# Designing a minibinder against CyaY

The target is the iron-sulfur cluster assembly protein CyaY from Sutterella.

Target sequence: MDKDTEFLTMAEAEMASLENWLEEAGDDFDCSRSGNVLTIELDSGEQVVVNIQTPMHEIWCASRFGGHHFSWREGAWRDSRTDRTLEDMIAEALRKLGGRI

Starting binder sequence: SEEERAEAERARRVREEAIRRAEAGEDVTYIDDDGNEVTMTAEELRKLLELMESRAEFYRAVYKALGAENADEIAEIDAAFFIYDMLGQGRILN

Nothing here has been measured: all structures and effects on binding are computed predictions.

## The binder's helix 2 and the loop that follows

Problem: Arg55, in the binder's helix 2, only grazes the target's Gln53, Met56 and His69. What does Arg55Ser do?

Solution: Computed binding goes down, and the mutant has no reliable docked position. Such faint contacts hardly explain this, though arginine's reach or charge may matter. The starting design remains the best design so far.

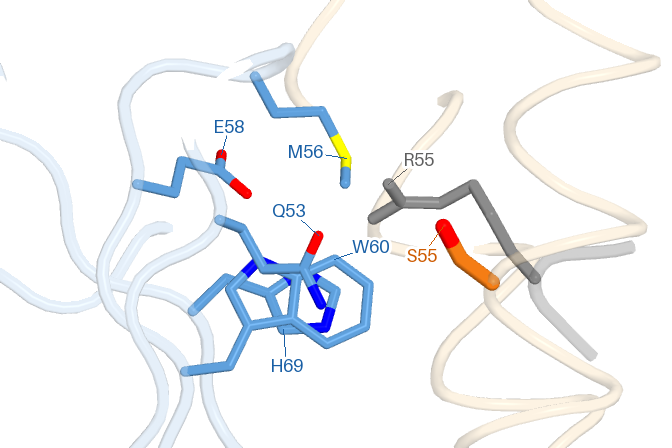
Arg55Ser near the target's Gln53, Met56, Glu58, Trp60 and His69, with the old side chain gray, the new one orange and target residues blue. Dashes in these pictures mark polar contacts in a single prediction; the description keeps to bonds found in a majority of the models.

Problem: The binder's Tyr63 rests on the target's Trp60, Ala62, Gly66 and Gly67 and hydrogen-bonds to the Gly67 backbone. How does Tyr63His fare?

Solution: The calculation disfavors it. Histidine keeps the other packing but leaves Gly67, bonding to the target's Ser63 backbone instead, while the binder's Asp78 gains a hydrogen bond to the target's His69. The smaller ring probably covers this surface less well.

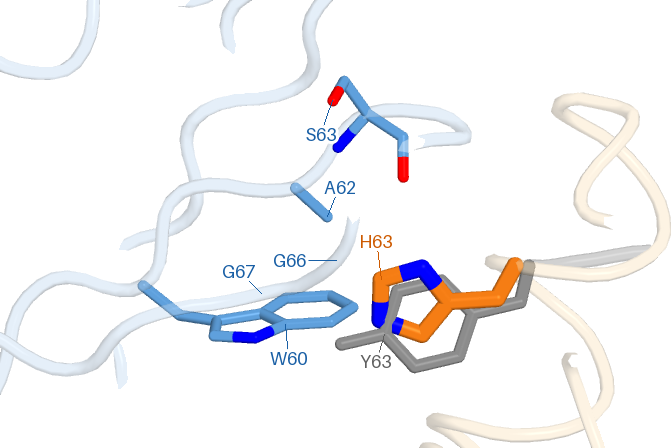
Tyr63His with the target's Trp60, Ala62, Ser63, Gly66 and Gly67.

Problem: Leu66 of helix 2 packs against the target's Gln47, Ala62, Ser63 and Arg64. What follows from Leu66Thr?

Solution: Computed binding falls sharply, and the binder's placement becomes uncertain. Threonine is shorter and more polar, so it likely leaves this patch poorly filled.

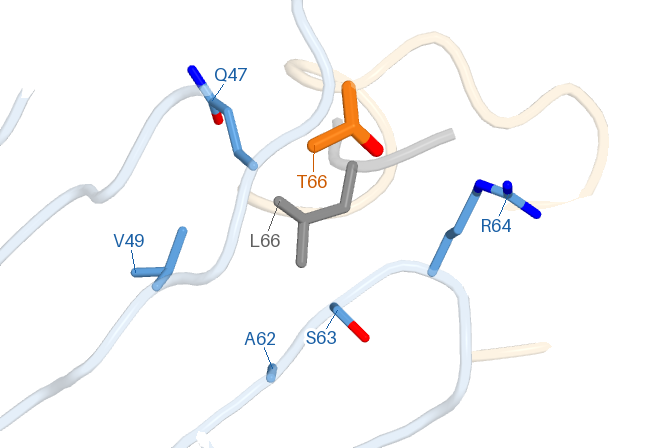
Leu66Thr with the target's Gln47, Val49, Ala62, Ser63 and Arg64.

Problem: Ala68, in the loop after helix 2, lies against the target's Arg64. What happens with Ala68Trp?

Solution: This mutant is strongly disfavored by the calculation, which finds no convincing complex. A space that suits a methyl group may have no room for an indole ring.

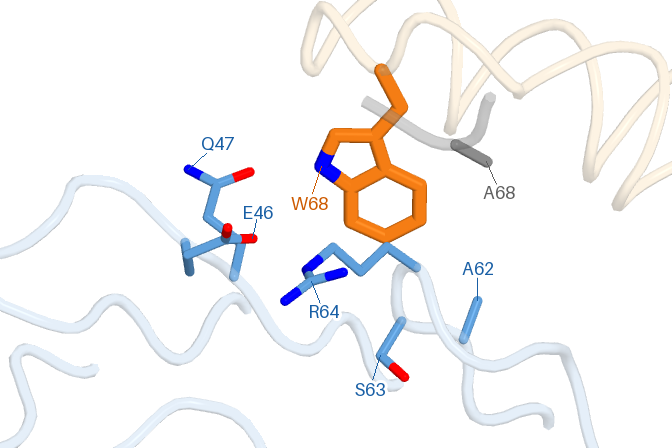
Ala68Trp with the target's Glu46, Gln47, Ala62, Ser63 and Arg64.

Problem: The binder's own Gly67, in the same loop, just brushes the target's Arg64. Which way does Gly67Glu move the prediction?

Solution: Computed binding goes down. Glutamate also only brushes Arg64, forming no salt bridge, and the binder's Glu7 loses its bridge to the target's Arg81. Glycine may be needed for the turn, since it allows backbone angles that strain other residues.

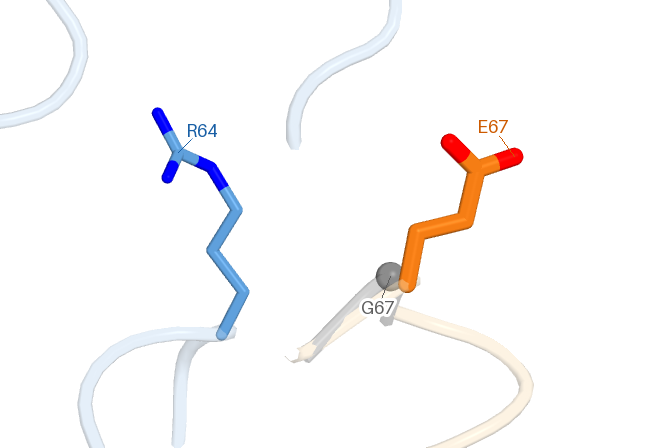
Gly67Glu beside the target's Arg64.

## The face of helix 2 on the target's strands

Problem: The binder's Tyr59 hydrogen-bonds to the target's Gln53 and His69 and packs on Trp60 and His69. What is the effect of Tyr59Phe?

Solution: There is a large drop in computed binding, with no dependable binding mode. Only the hydroxyl is removed, suggesting that a ring in this position needs its polar tip to pair with the target.

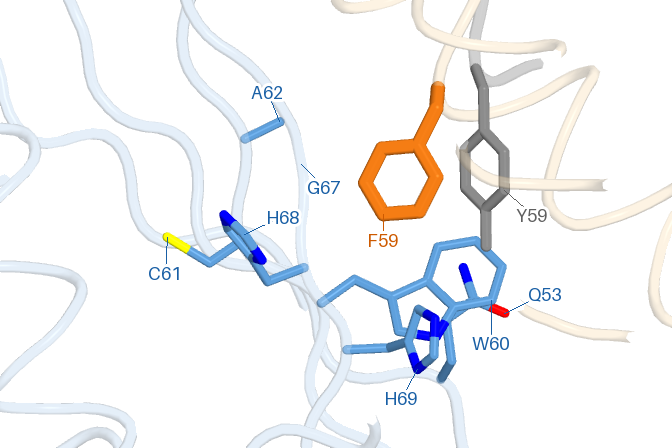
Tyr59Phe with the target's Gln53, Trp60, Cys61, Ala62, Gly67, His68 and His69.

Problem: The binder's Tyr63 spans the target's Trp60, Ala62, Gly66 and Gly67. How does Tyr63Ser compare?

Solution: The calculation strongly disfavors it and cannot place the binder with confidence. Serine has a hydroxyl but no ring, and histidine costs less, so a flat side chain seems important over these glycines.

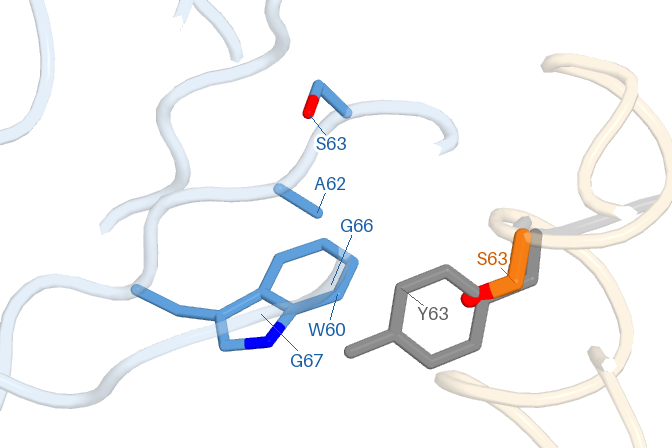
Tyr63Ser with the target's Trp60, Ala62, Ser63, Gly66 and Gly67.

Problem: The binder's Leu66 sits among the target's Gln47, Ala62, Ser63 and Arg64. What about Leu66Met?

Solution: Computed binding goes down steeply, and no trustworthy arrangement emerges. Methionine is hydrophobic too, but unbranched and flexible, so hydrophobicity alone appears insufficient.

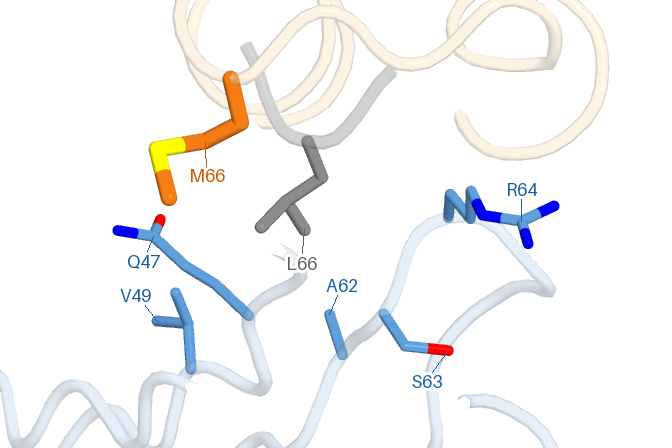
Leu66Met, laid onto the earlier design's pose, with the target's Gln47, Val49, Ala62, Ser63 and Arg64.

Problem: Leu66Phe offers an aromatic ring to the same target patch, Gln47 and Ala62 to Arg64. What results?

Solution: The substitution is heavily disfavored by the calculation, and the docking is again uncertain. The rigid ring may be too bulky for the space leucine occupies.

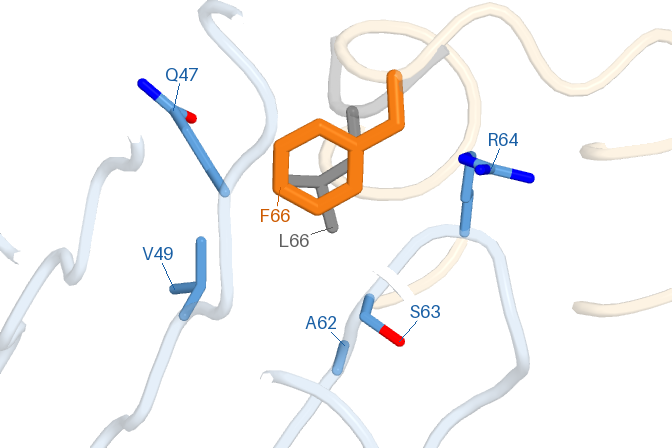
Leu66Phe with the target's Gln47, Val49, Ala62, Ser63 and Arg64.

Problem: Leu66Ile presents that patch with an isomer of leucine. How does the prediction respond?

Solution: Here too computed binding drops a long way, without a settled position for the binder. Isoleucine branches nearer the backbone and suits helices less well. Taken together, the mutants at this position suggest a need for leucine's particular shape. The starting design is still the best design so far.

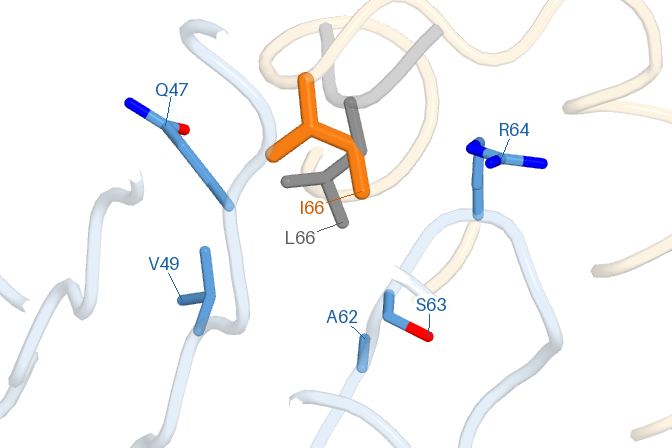
Leu66Ile with the target's Gln47, Val49, Ala62, Ser63 and Arg64.

## Helix 3 and the loop before it

Problem: Phe81, in the binder's helix 3, packs on the target's loop residue Arg81. What does Phe81Tyr do?

Solution: Computed binding goes up greatly, and this mutant becomes the best design so far, on which the next substitutions are made. Tyrosine still packs on Arg81, and the binder's Tyr63 gains a hydrogen bond to the target's Trp60. A more polar ring may suit the charged arginine, but the contacts do not fully explain so large a gain.

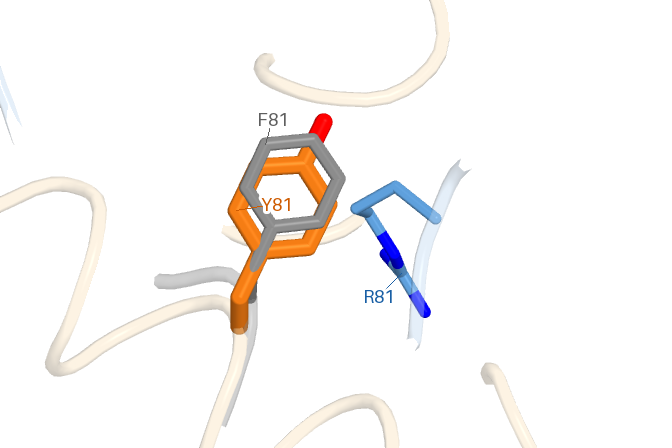
Phe81Tyr beside the target's Arg81.

Problem: The binder's Ala68 touches the target's Arg64. What comes of Ala68Val?

Solution: The calculation strongly disfavors the change. Valine still meets Arg64, but the binder's Tyr63 loses its hydrogen bond to the target's Trp60, and the binder's Ile74 leaves the target's Gly66. As with tryptophan, added bulk is the likely cause, here perhaps nudging the binder out of place.

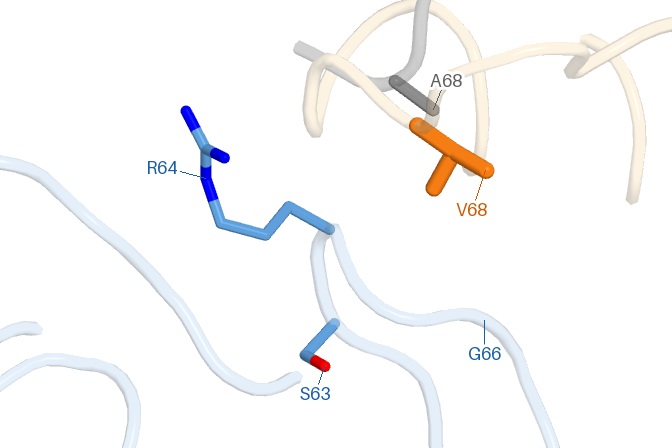
Ala68Val with the target's Ser63, Arg64 and Gly66.

## Polar contacts of helices 1 and 2

Problem: The binder's Tyr63 now hydrogen-bonds to the target's Trp60 as well as the Gly67 backbone, and packs as before. Where does Tyr63Asn lead?

Solution: Computed binding plunges, leaving the complex poorly defined. Asparagine can form hydrogen bonds but, like serine, probably lacks the reach and broad face this site calls for.

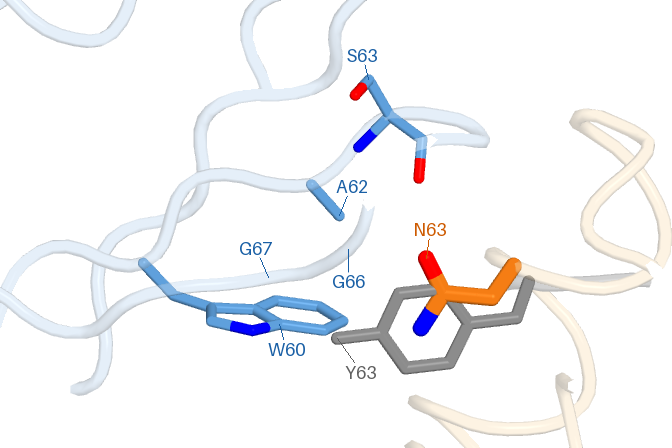
Tyr63Asn with the target's Trp60, Ala62, Ser63, Gly66 and Gly67.

Problem: The binder's Tyr59 lies on the target's Gln53, Trp60 and His69, hydrogen-bonding to Gln53 and His69. How does Tyr59Val fare?

Solution: It is disfavored by the calculation. Valine touches only Trp60; the binder's Tyr63 loses its bond to Trp60, and its Ile74 loses the target's Gly66. Meanwhile the binder's Leu51 reaches the target's Met56, and its Arg55 bonds to Gln53. These new contacts may partly offset the missing tyrosine.

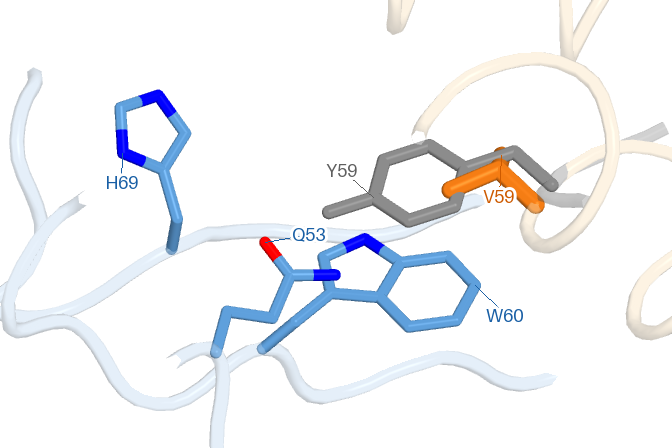
Tyr59Val with the target's Gln53, Trp60 and His69.

Problem: Glu7, in the binder's helix 1, forms a salt bridge with the target's Arg81. What is predicted for Glu7Pro?

Solution: Computed binding goes down. Proline makes no lasting contact with the target, and the binder's Met86 comes away from the target's Met56. The lost charge may contribute, as may proline's tendency to break helices; this mutant cannot separate the two.

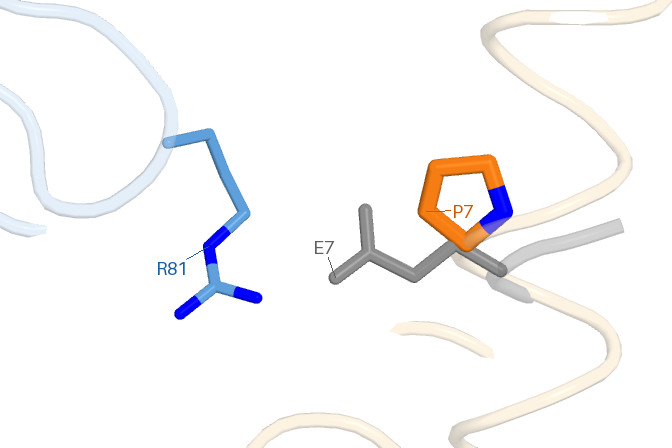
Glu7Pro near the target's Arg81.

Problem: The binder's Tyr59 bridges the target's Gln53 and His69 while resting on Trp60. What happens with Tyr59Arg?

Solution: The calculation disfavors it by a wide margin. Arginine keeps the hydrogen bonds and the packing on Trp60 and His69, losing only the packing on Gln53, so the contacts explain little. Since phenylalanine and valine also lose ground, the site seems to prefer a rigid, neutral ring and a polar tip together.

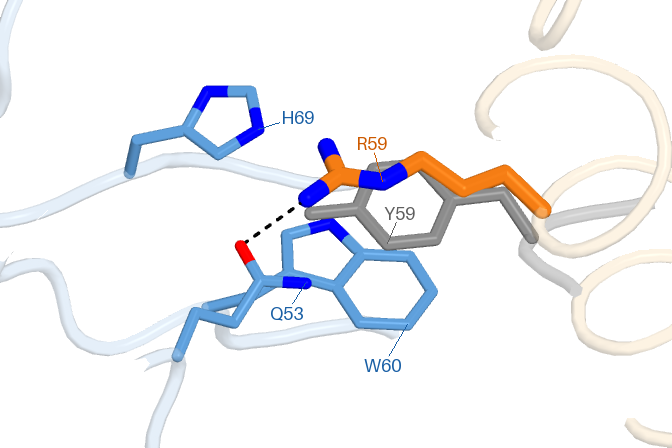
Tyr59Arg with the target's Gln53, Trp60 and His69.

Problem: In the best design so far, the binder's Arg55 forms a salt bridge with the target's Glu58 and packs on His69. What does Arg55His bring?

Solution: A steep fall in computed binding. Histidine packs on the target's Gln53 and Met56 instead. The binder's Tyr59 loses its hydrogen bond to His69, and its Asp85 loses a salt bridge to the target's Arg81. Neither histidine nor serine has arginine's length and steady positive charge, which may be why both are disfavored.

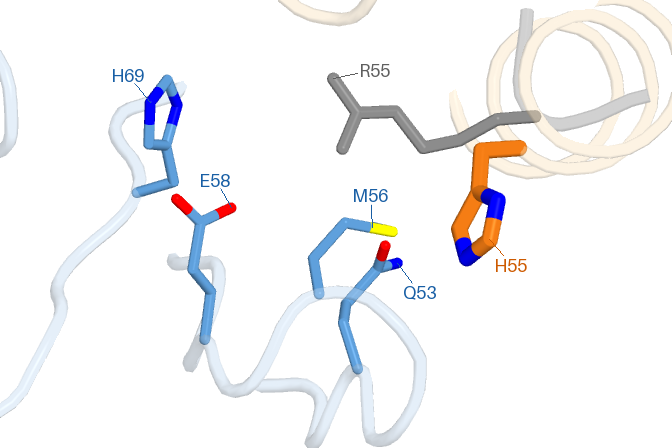
Arg55His with the target's Gln53, Met56, Glu58 and His69.

## The patch around the target's Met56

Problem: Phe82, in the binder's helix 3, packs on Met56, in a helical stretch of the target. How does Phe82Met fare?

Solution: Computed binding goes up, and the substitution is kept alongside Phe81Tyr. Methionine still packs on Met56, now joined by the binder's Leu51, and the binder's Arg55 gains a hydrogen bond to the target's Asn51. The binder's Glu7 trades its salt bridge with Arg81 for packing, while Tyr63 loses its bond to the target's Trp60 and Ile74 leaves the target's Gly66. A flexible side chain may let the binder settle more closely around Met56. The gain also suggests that none of those lost contacts is essential.

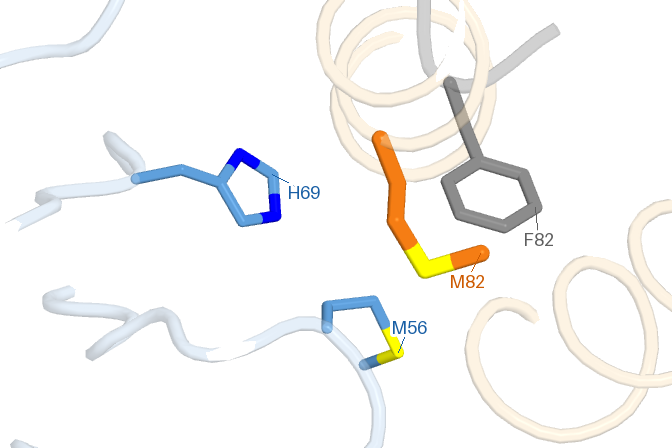
Phe82Met with the target's Met56 and His69.

## What CyaY wants from a binder

The best design overall is Phe81Tyr/Phe82Met. Its interface is predicted with confidence, and its computed binding is far above that of the starting design.

Final binder sequence: SEEERAEAERARRVREEAIRRAEAGEDVTYIDDDGNEVTMTAEELRKLLELMESRAEFYRAVYKALGAENADEIAEIDAAYMIYDMLGQGRILN

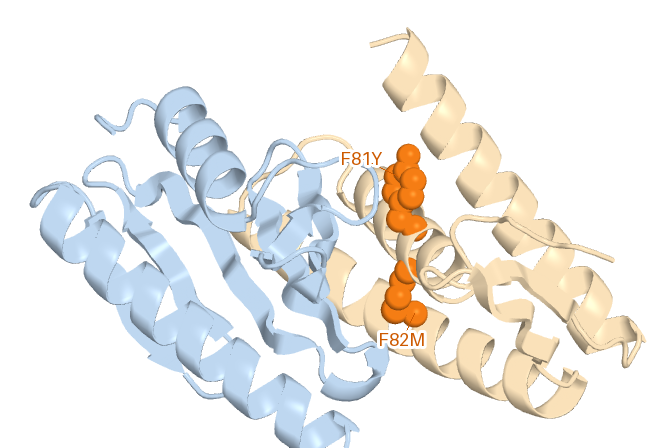
The whole final complex, with the target pale blue, the binder pale orange and the side chains that differ from the start as orange spheres.

The predictions favor an interface built on the binder's helix 2, laid across the target's strands. Tyr59 supplies a ring for the target's Trp60 and a hydroxyl for Gln53 and His69. Tyr63 covers the target's Ala62 and Gly66 and bonds to the Gly67 backbone. Leu66 fits among the target's Gln47, Val49 and Ala62 to Arg64, where no other side chain tried serves as well. The binder's Phe58 and Val62 also pack on Trp60, but are untested.

Around this core, the calculation prefers a long, charged arginine at binder position 55, tyrosine at 81 against the target's Arg81, and a flexible methionine at 82, which surrounds the target's Met56 together with the binder's Leu51 and Met86. It disfavors proline at binder position 7, glutamate in place of the loop glycine at 67, bulk at 68, loss of either tyrosine in helix 2, and even conservative replacements for Leu66.